The target is a DUF4286 family protein from Bacteroidales, possibly just one domain of it: MLAYNITFTMDYNVVNFWEQWIVQKFFPMMLETSLHSPKIFKVYTNATEQRIFTVQFLVESFSDYDSFQKDNEAAIIKQLAKTFGNDVVCFTSFIQEISLE

The starting antibody Fv, numbered sequentially along each chain: VH: DVQLQESGPSLVKPSQTLSLTCSVTGDSLTSGFFSWIRKFPGNRLEYMGYVYYDGDTVYNPSLKSRISITRDTSKNQYYLDLNSVTTEDTATYYCANGNFDYWGQGTLVTVSA VL: DIVLTQSPATLSVTPGNSVSLSCRASQSISDALHWYQQKSHESPRLLIKYDEPSDSGIPSRFSGSGSGTDFTLSINSVETEDFGMYFCQQNYKYPLTFGGGTKLEIK

Predicted complex (target, then binder):
């Protein structure tokens, strides 16, 4: 299994606006890509003034990830920054499932 | 540094459209999102909606059929139109940026025959 | 919509005394509650984001507490500049909603 994670860190006061942005802007942009099957996770921490969420997508191949990075990722991150400035920041990871015996 | 100021008529007749302007200085409408809020007599506050830097909007469902929020980035202004007003729309109207760090001073609009 | 009920509607206090303002939500909103201050003839000012001051300019005498459905704004040693309206606002579920306010006035 290959997956793309984008983890958003934000001040508490923008969570509702971020949720609307996810539904109305982010997911529509992602529908134009080969990434699919999103899941949203709340990340629990000891920090009380911040909220952290991870959105995970399934990725079918390294080639699909490379195309997404080249064609789509920069525009998505730019729109996040234009909408929220420093109130929401993100980091991304591309991960592969491994098996341990 | 950031200043917002509401302007428009203080009196509107029932069934007309209430139209207000928010003038923004010290920040740009080409980024972020910008809100309208109103305060009724008796101090009840209602969040009306917002417009993104690209012109897309989010409205309170209770107002969705009557509200329009637009912008003119060349003037650094955004606008509220509220159609088919009644006396129940009498309120002080505020514009505010993003997550409410900056608010305008408010403008009282009275809806009366 | 999530309804926020603030109590009392009016609170009279002598400067120097401490007060607590209550906000109760119609459903659990976790800790997703802000407090605003509005003085006469001014716009609302964000004071507290859940339990923390909104910025370093907020006097330390203001503090927020609570979670779930019951929230409190505490003002230790009220000063004359603190008189005015106080609103709670939930940031848990769209549309954002405000409480009806508590008026803090001089006794």
């Amino acid at each position: 299994m290959l997956a793309y994670n984008i983890t958003f860190t934000m001040d508490y006061n923008v969570v509702n606006f971020w949720e609307q942005w996810i539904v109305q802007k982010f997911f529509p942009m992602m529908l134009e890509t080969s990434l699919h099957s999103p899941k949203i996770f709340k990340v629990y921490t000891n920090a009380t003034e911040q909220r952290i969420f991870t959105v995970q997508f399934l990725v079918e191949s390294f080639s699909d990830y490379d195309s997404f990075q080249k064609d789509n990722e920069a525009a998505i991150i730019k729109q996040l920054a234009k909408t929220f400035g420093n109130d929401v920041v993100c980091f991304t990871s591309f991960i592969q499932e491994i098996s341990l015996e | 540094d950031v200043q917002l100021q509401e302007s428009g008529p203080s009196l509107v007749k029932p069934s007309q459209t209430l139209s207000l302007t928010c003038s923004v200085t010290g920040d740009s409408l080409t980024s972020g999102f910008f809100s309208w809020i109103r305060k009724f007599p008796g101090n009840r506050l209602e969040y009306m909606g917002y417009v993104y830097y690209d012109g897309d909007t989010v409205y309170n469902p209770s107002l969705k059929s009557r509200i329009s929020i637009t912008r003119d980035t060349s003037k650094n202004q955004y606008y509220l139109d509220l159609n088919s007003v009644t006396t129940e729309d009498t309120a002080t109207y505020y514009c505010a940026n993003g997550n409410f760090d900056y608010w305008g001073q408010g403008t009282l609009v009275t809806v009366s025959a | 919509d999530i309804v926020l009920t603030q109590s009392p509607a009016t609170l009279s206090v002598t400067p120097g005394n401490s007060v607590s303002l209550s906000c109760r939500a119609s459903q659990s909103i976790s800790d997703a509650l802000h407090w605003y201050q509005q003085k006469s003839h001014e716009s609302p000012r964000l004071l507290i984001k859940y339990d923390e001051p909104s910025d370093s300019g907020i006097p330390s005498r203001f503090s927020g507490s609570g979670s779930g459905t019951d929230f409190t704004l505490s003002i230790n040693s009220v000063e004359t500049e603190d008189f005015g309206m106080y609103f709670c606002q939930q940031n848990y579920k769209y549309p954002l909603t405000f409480g009806g306010g508590t008026k803090l006035e001089i006794k």

The structures are computed, so every effect on binding is a prediction rather than a measurement.

The first variant is VL A32F/H34Q, in CDR-L1. A32 has no stable contact, while H34 rests against target Y12 and N13. After these edits, the binder is predicted to show a large loss in affinity relative to the start. No reliable pose emerges; the phenyl ring may crowd this patch, or glutamine may replace histidine poorly.

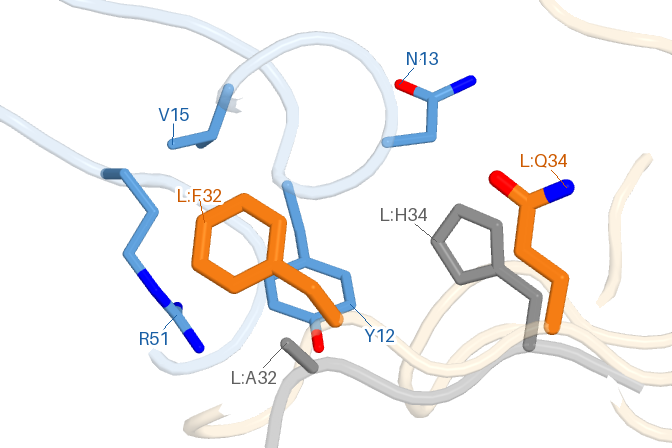
VL A32F/H34Q overlaid on the earlier pose near target Y12, N13 and R51, with old side chains gray, new ones orange and target residues blue. Throughout, dashed lines are the polar contacts of just the one model drawn; the text follows the consensus of the predictions, so the two can differ.

VH F33L with VL Y50D replaces rings that meet target F17 and F84, and target Y12, respectively. The variant is dropped, with far weaker predicted binding. It has no dependable pose, plausibly because aromatic surface is lost and the aspartate lands near acidic target D11 and E49.

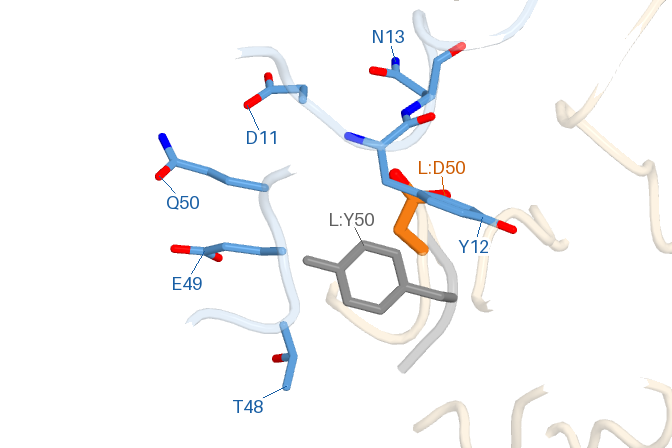
VL Y50D overlaid on the earlier pose near target D11, Y12, N13 and E49.

VH T57A with VL S30D changes a CDR-H2 threonine that grazes target Q24 and a CDR-L1 serine with no lasting contact. Binding is expected to increase, and both edits carry forward. A57 has no stable contact, but D30 forms a salt bridge with target K42, which may account for the gain.

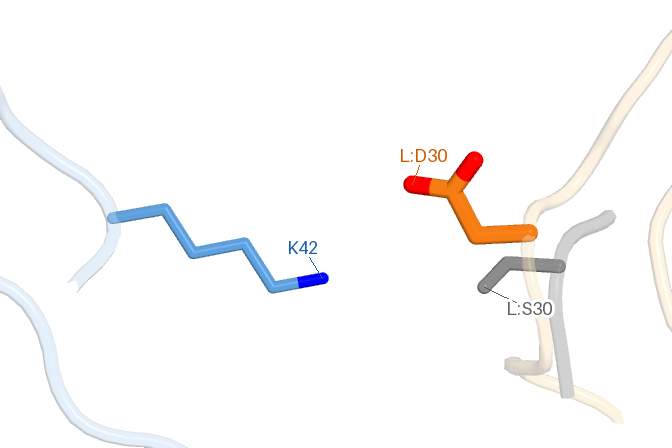
VL S30D with target K42.

In VH V58Y/G98I, the old valine brushes target Q20 and Q24, and the CDR-H3 glycine brushes target F17. The predicted effect, judged against the best design so far, is a reduction in binding. Y58 lies against target Q24 and I98 only skims target F17 and T83. VH Y50 and Y52 gain hydrogen bonds to Q24, but VL N91 loses its bond to the target N16 backbone, so the added bulk may unsettle the fit.

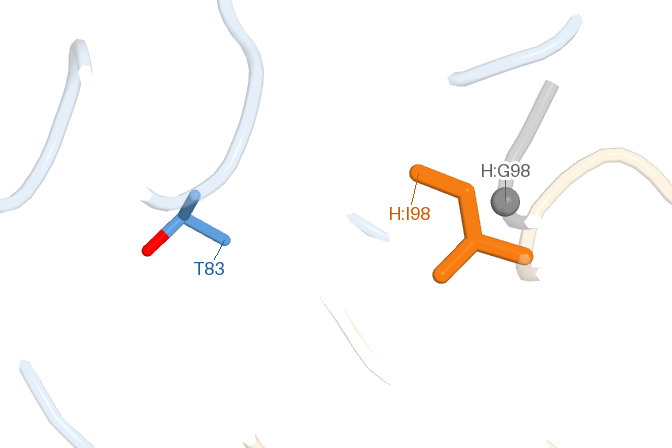
VH G98I with target T83.

VH N99K with VL Y94L alters both CDR3 loops. N99 has a backbone hydrogen bond to target N13, and Y94 lies against target N16 and Q20. The pair is predicted to be beneficial and carries forward. K99 forms a salt bridge with target D87, L94 retains Q20, and VH A57 and VL N91 gain hydrogen bonds to target Q24 and N16. Charge pairing and a smaller side chain may improve the seating, although VL D30 loses its bridge.

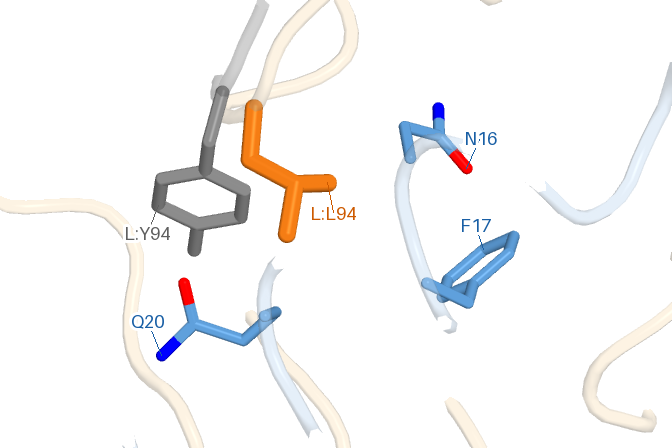
VL Y94L with target N16, F17 and Q20.

Next come VH Y50A and VL Y50L. The VH tyrosine meets target F17; the VL tyrosine covers target Y12 and N13 and hydrogen-bonds to the Y12 backbone. Predicted engagement fades sharply. The replacements still reach F17 and Y12, but the pose shifts and VH T30, S31 and G32 release target K82. The rings may help set the binder's orientation.

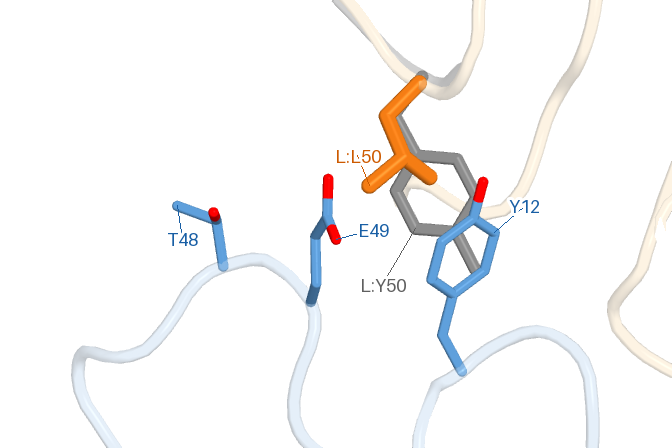
VL Y50L near target Y12, T48 and E49, with the old binder overlaid on the new pose.

VH K99S with VL L94R replaces the lysine paired with target D87 and the leucine against target Q20. The binder is predicted to lose much affinity relative to the best design so far. No credible pose results. Serine cannot supply the salt bridge, and arginine may sit poorly near target F17.

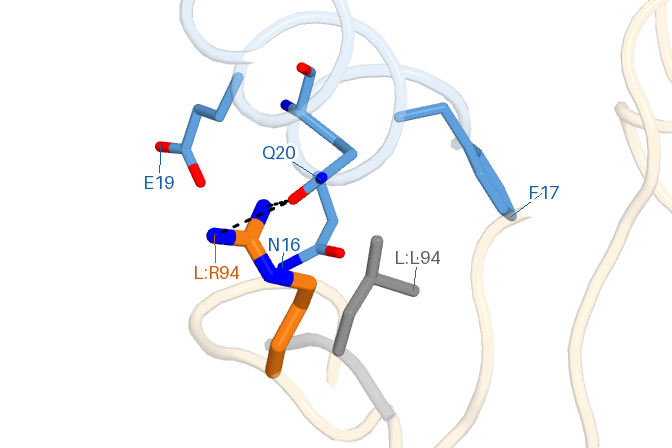
VL L94R with target N16, F17, E19 and Q20.

VH Y50K/D56S changes the ring on target F17 and an aspartate bridged to target K25. This variant is dropped, as predicted binding is far worse. Its pose is uncertain, but putting a charge beside F17 while removing a partner of K25 plausibly harms both sites.

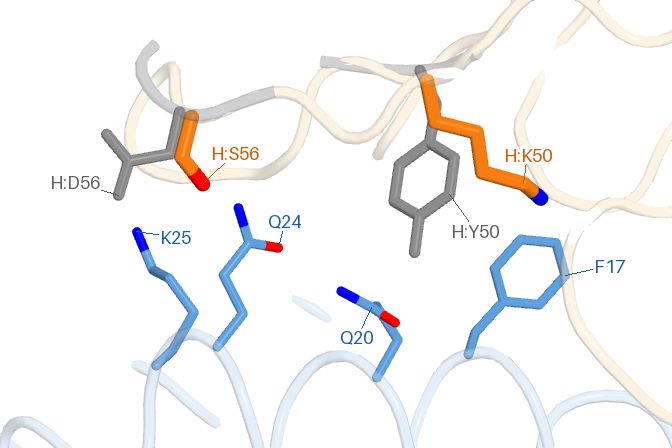
VH Y50K/D56S overlaid on the earlier pose near target F17, Q20, Q24 and K25.

VH D56A/A57R changes that same aspartate and the alanine whose backbone bonds to target Q24. Binding is expected to decrease steeply. The pose is again unresolved; making this loop more positive probably works against target K25.

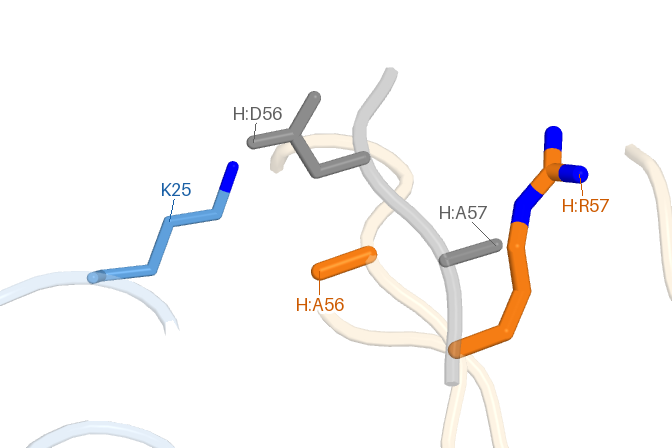
VH D56A/A57R with target K25.

VH Y53E with VL N91Q replaces a ring lying across target Q79, K82 and T83 and an asparagine hydrogen-bonded to target N13 and N16. The predicted effect is a reduction in binding. E53 keeps K82 and bonds to T83, but Q91 retains only the backbone bond to N16, and VH T30 loses its bond to K82. Glutamine may be too long for the asparagine's network.

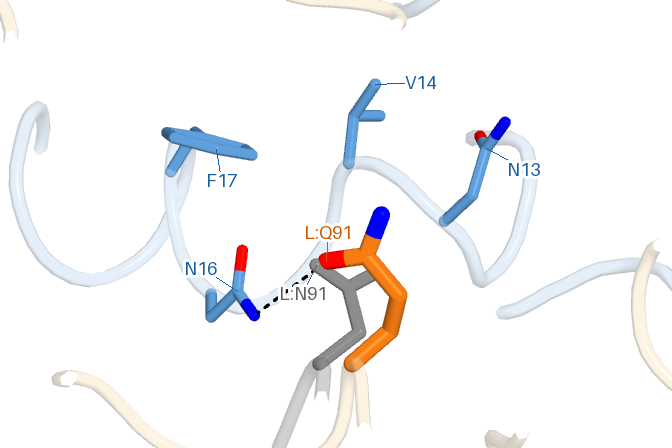
VL N91Q with target N13, V14, N16 and F17.

VH Y53F/D56V removes the hydroxyl from the ring on target Q79, K82 and T83, and the charge facing target K25. The pair is predicted to be strongly detrimental. F53 keeps those neighbors and V56 still touches K25, but the salt bridge is gone, as is the VH A57 bond to target Q24. Nonpolar contact seems a poor substitute for charge pairing here.

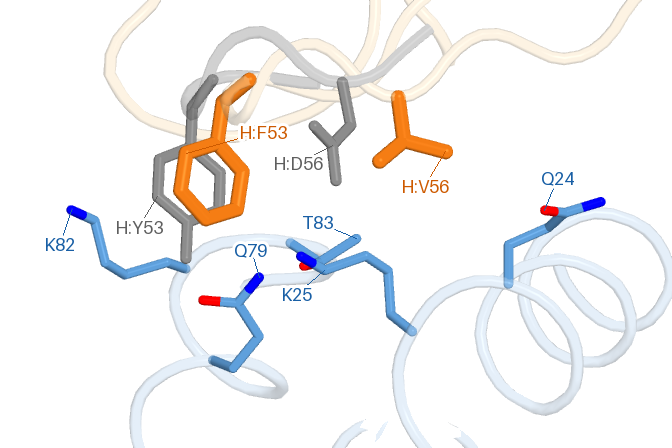
VH Y53F/D56V with target Q24, K25, Q79, K82 and T83.

VH Y53E with VL L96F changes the same tyrosine and a CDR-L3 leucine against target F17. Engagement likely fades relative to the best design so far. E53 bonds to target Q79 and T83, and F96 meets target N16 and F17. However, hydrogen bonds from VH T30, VH A57 and VL N91 disappear, perhaps outweighing the additions.

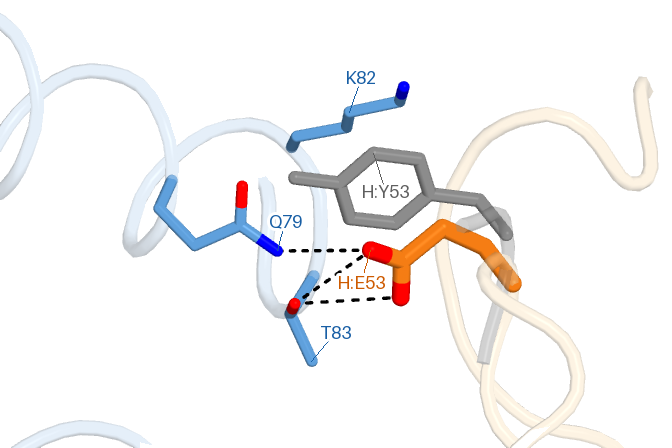
VH Y53E with target Q79, K82 and T83.

VH D54Y with VL Y50F replaces the other aspartate bridged to target K25 and the tyrosine bonded to the target Y12 backbone. A large loss in affinity is predicted. No trustworthy pose remains, and either the missing charge or the missing hydroxyl could be responsible.

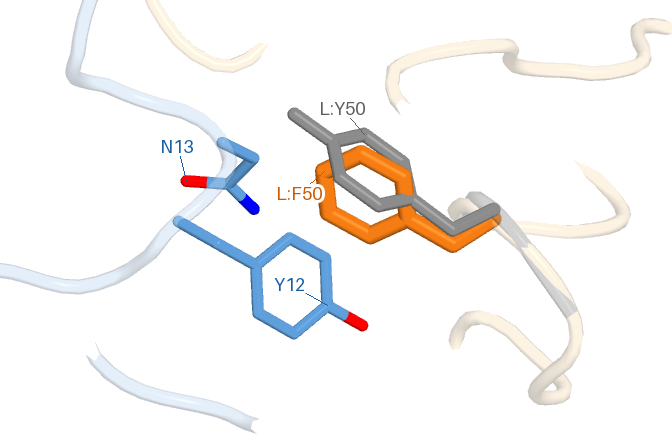
VL Y50F overlaid on the earlier pose near target Y12 and N13.

VH V58Y/G98I returns, now alongside VH K99 and VL L94. Here V58 rests on target Q20, while G98 still only grazes target F17. The variant is a keeper, predicted to bind better. Y58 lies against Q20, I98 and VL L94 both press on F17, and VH F33 gains target T83. Since this pair fared worse earlier, the intervening CDR3 edits probably let its larger side chains settle differently.

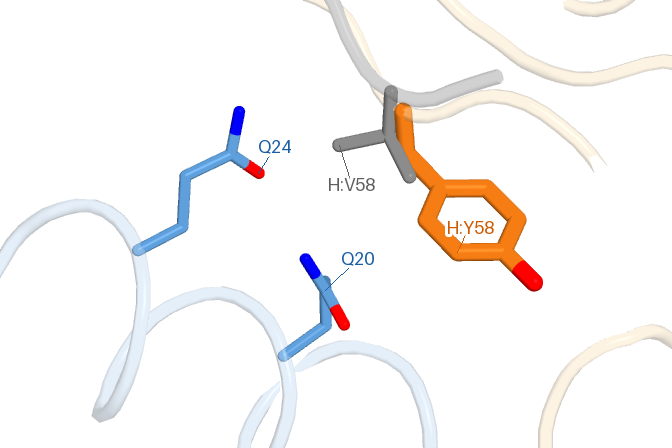
VH V58Y with target Q20 and Q24.

VL L94F/L96I replaces one leucine spanning target N16, F17 and Q20 and another that skims N16 and F17. Binding is expected to fall far below that of the best design so far. I96 meets F17, while F94 gives it up, keeping Q20 and making a backbone bond to N16. VH Y58 moves from Q20 to target Q24, suggesting that the new ring crowds it.

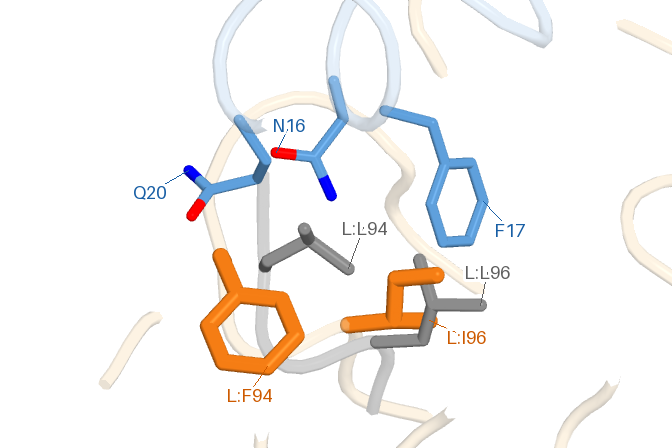
VL L94F/L96I with target N16, F17 and Q20.

VH Y53F/D54E changes the ring on target K82 and T83 and lengthens an acid paired with target K25. The predicted effect is a large reduction in binding. F53 keeps its contacts, and E54 keeps the bridge and bonds to target Q79. Hydrogen bonds to target K82 and Q24 are lost elsewhere, but the contacts do not fully explain so large a drop.

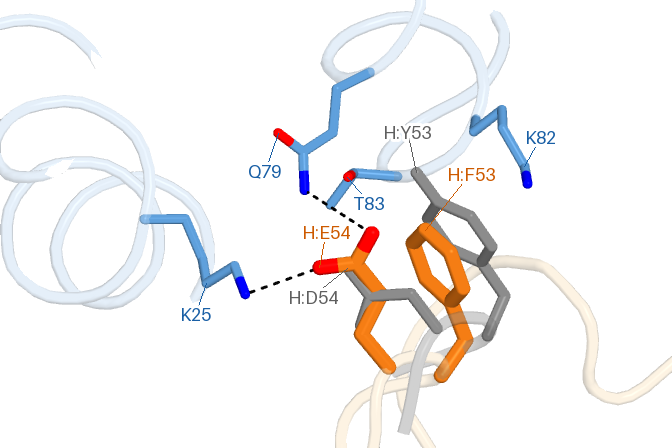
VH Y53F/D54E with target K25, Q79, K82 and T83.

The best design overall carries VH T57A/V58Y/G98I/N99K and VL S30D/Y94L, with a confidently modeled interface and far better predicted binding than the start: VH: DVQLQESGPSLVKPSQTLSLTCSVTGDSLTSGFFSWIRKFPGNRLEYMGYVYYDGDAYYNPSLKSRISITRDTSKNQYYLDLNSVTTEDTATYYCANIKFDYWGQGTLVTVSA VL: DIVLTQSPATLSVTPGNSVSLSCRASQSIDDALHWYQQKSHESPRLLIKYDEPSDSGIPSRFSGSGSGTDFTLSINSVETEDFGMYFCQQNYKLPLTFGGGTKLEIK

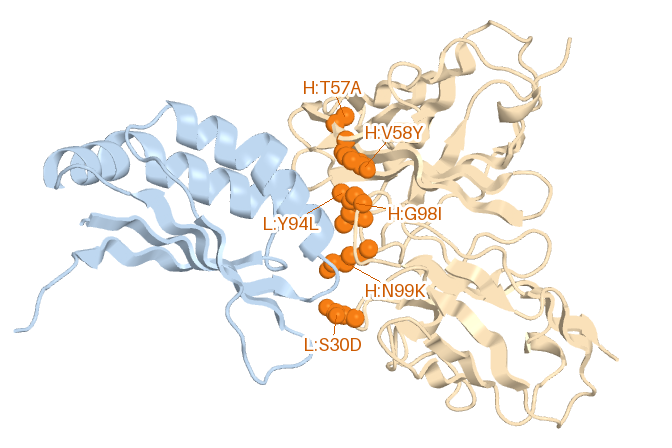
The final complex, with the target pale blue, the binder pale orange and side chains that differ from the start as orange spheres.

The predictions favor nonpolar cover for target F17, supplied by VH F33, Y50 and I98 and VL L94, with VH Y58 on nearby target Q20. They favor complementary charges around it: VH D54 and D56 for target K25, VH K99 for target D87, and VL D31 for target R51. Tyrosines at VH 52 and 53 lie against the target helices, backbone bonds from VH T30, G32 and A57 hold target K82 and Q24, and VL H34 and N91 bond to target Y12, N13 and N16.

Because edits came in pairs, individual preferences remain inferences. The predictions disfavor altering the acids facing target K25, replacing VH Y53 or either chain's Y50, and putting arginine or an aromatic ring at VL 94. They favor extra bulk at VH 58 and 98 only with VH K99 and VL L94 in place.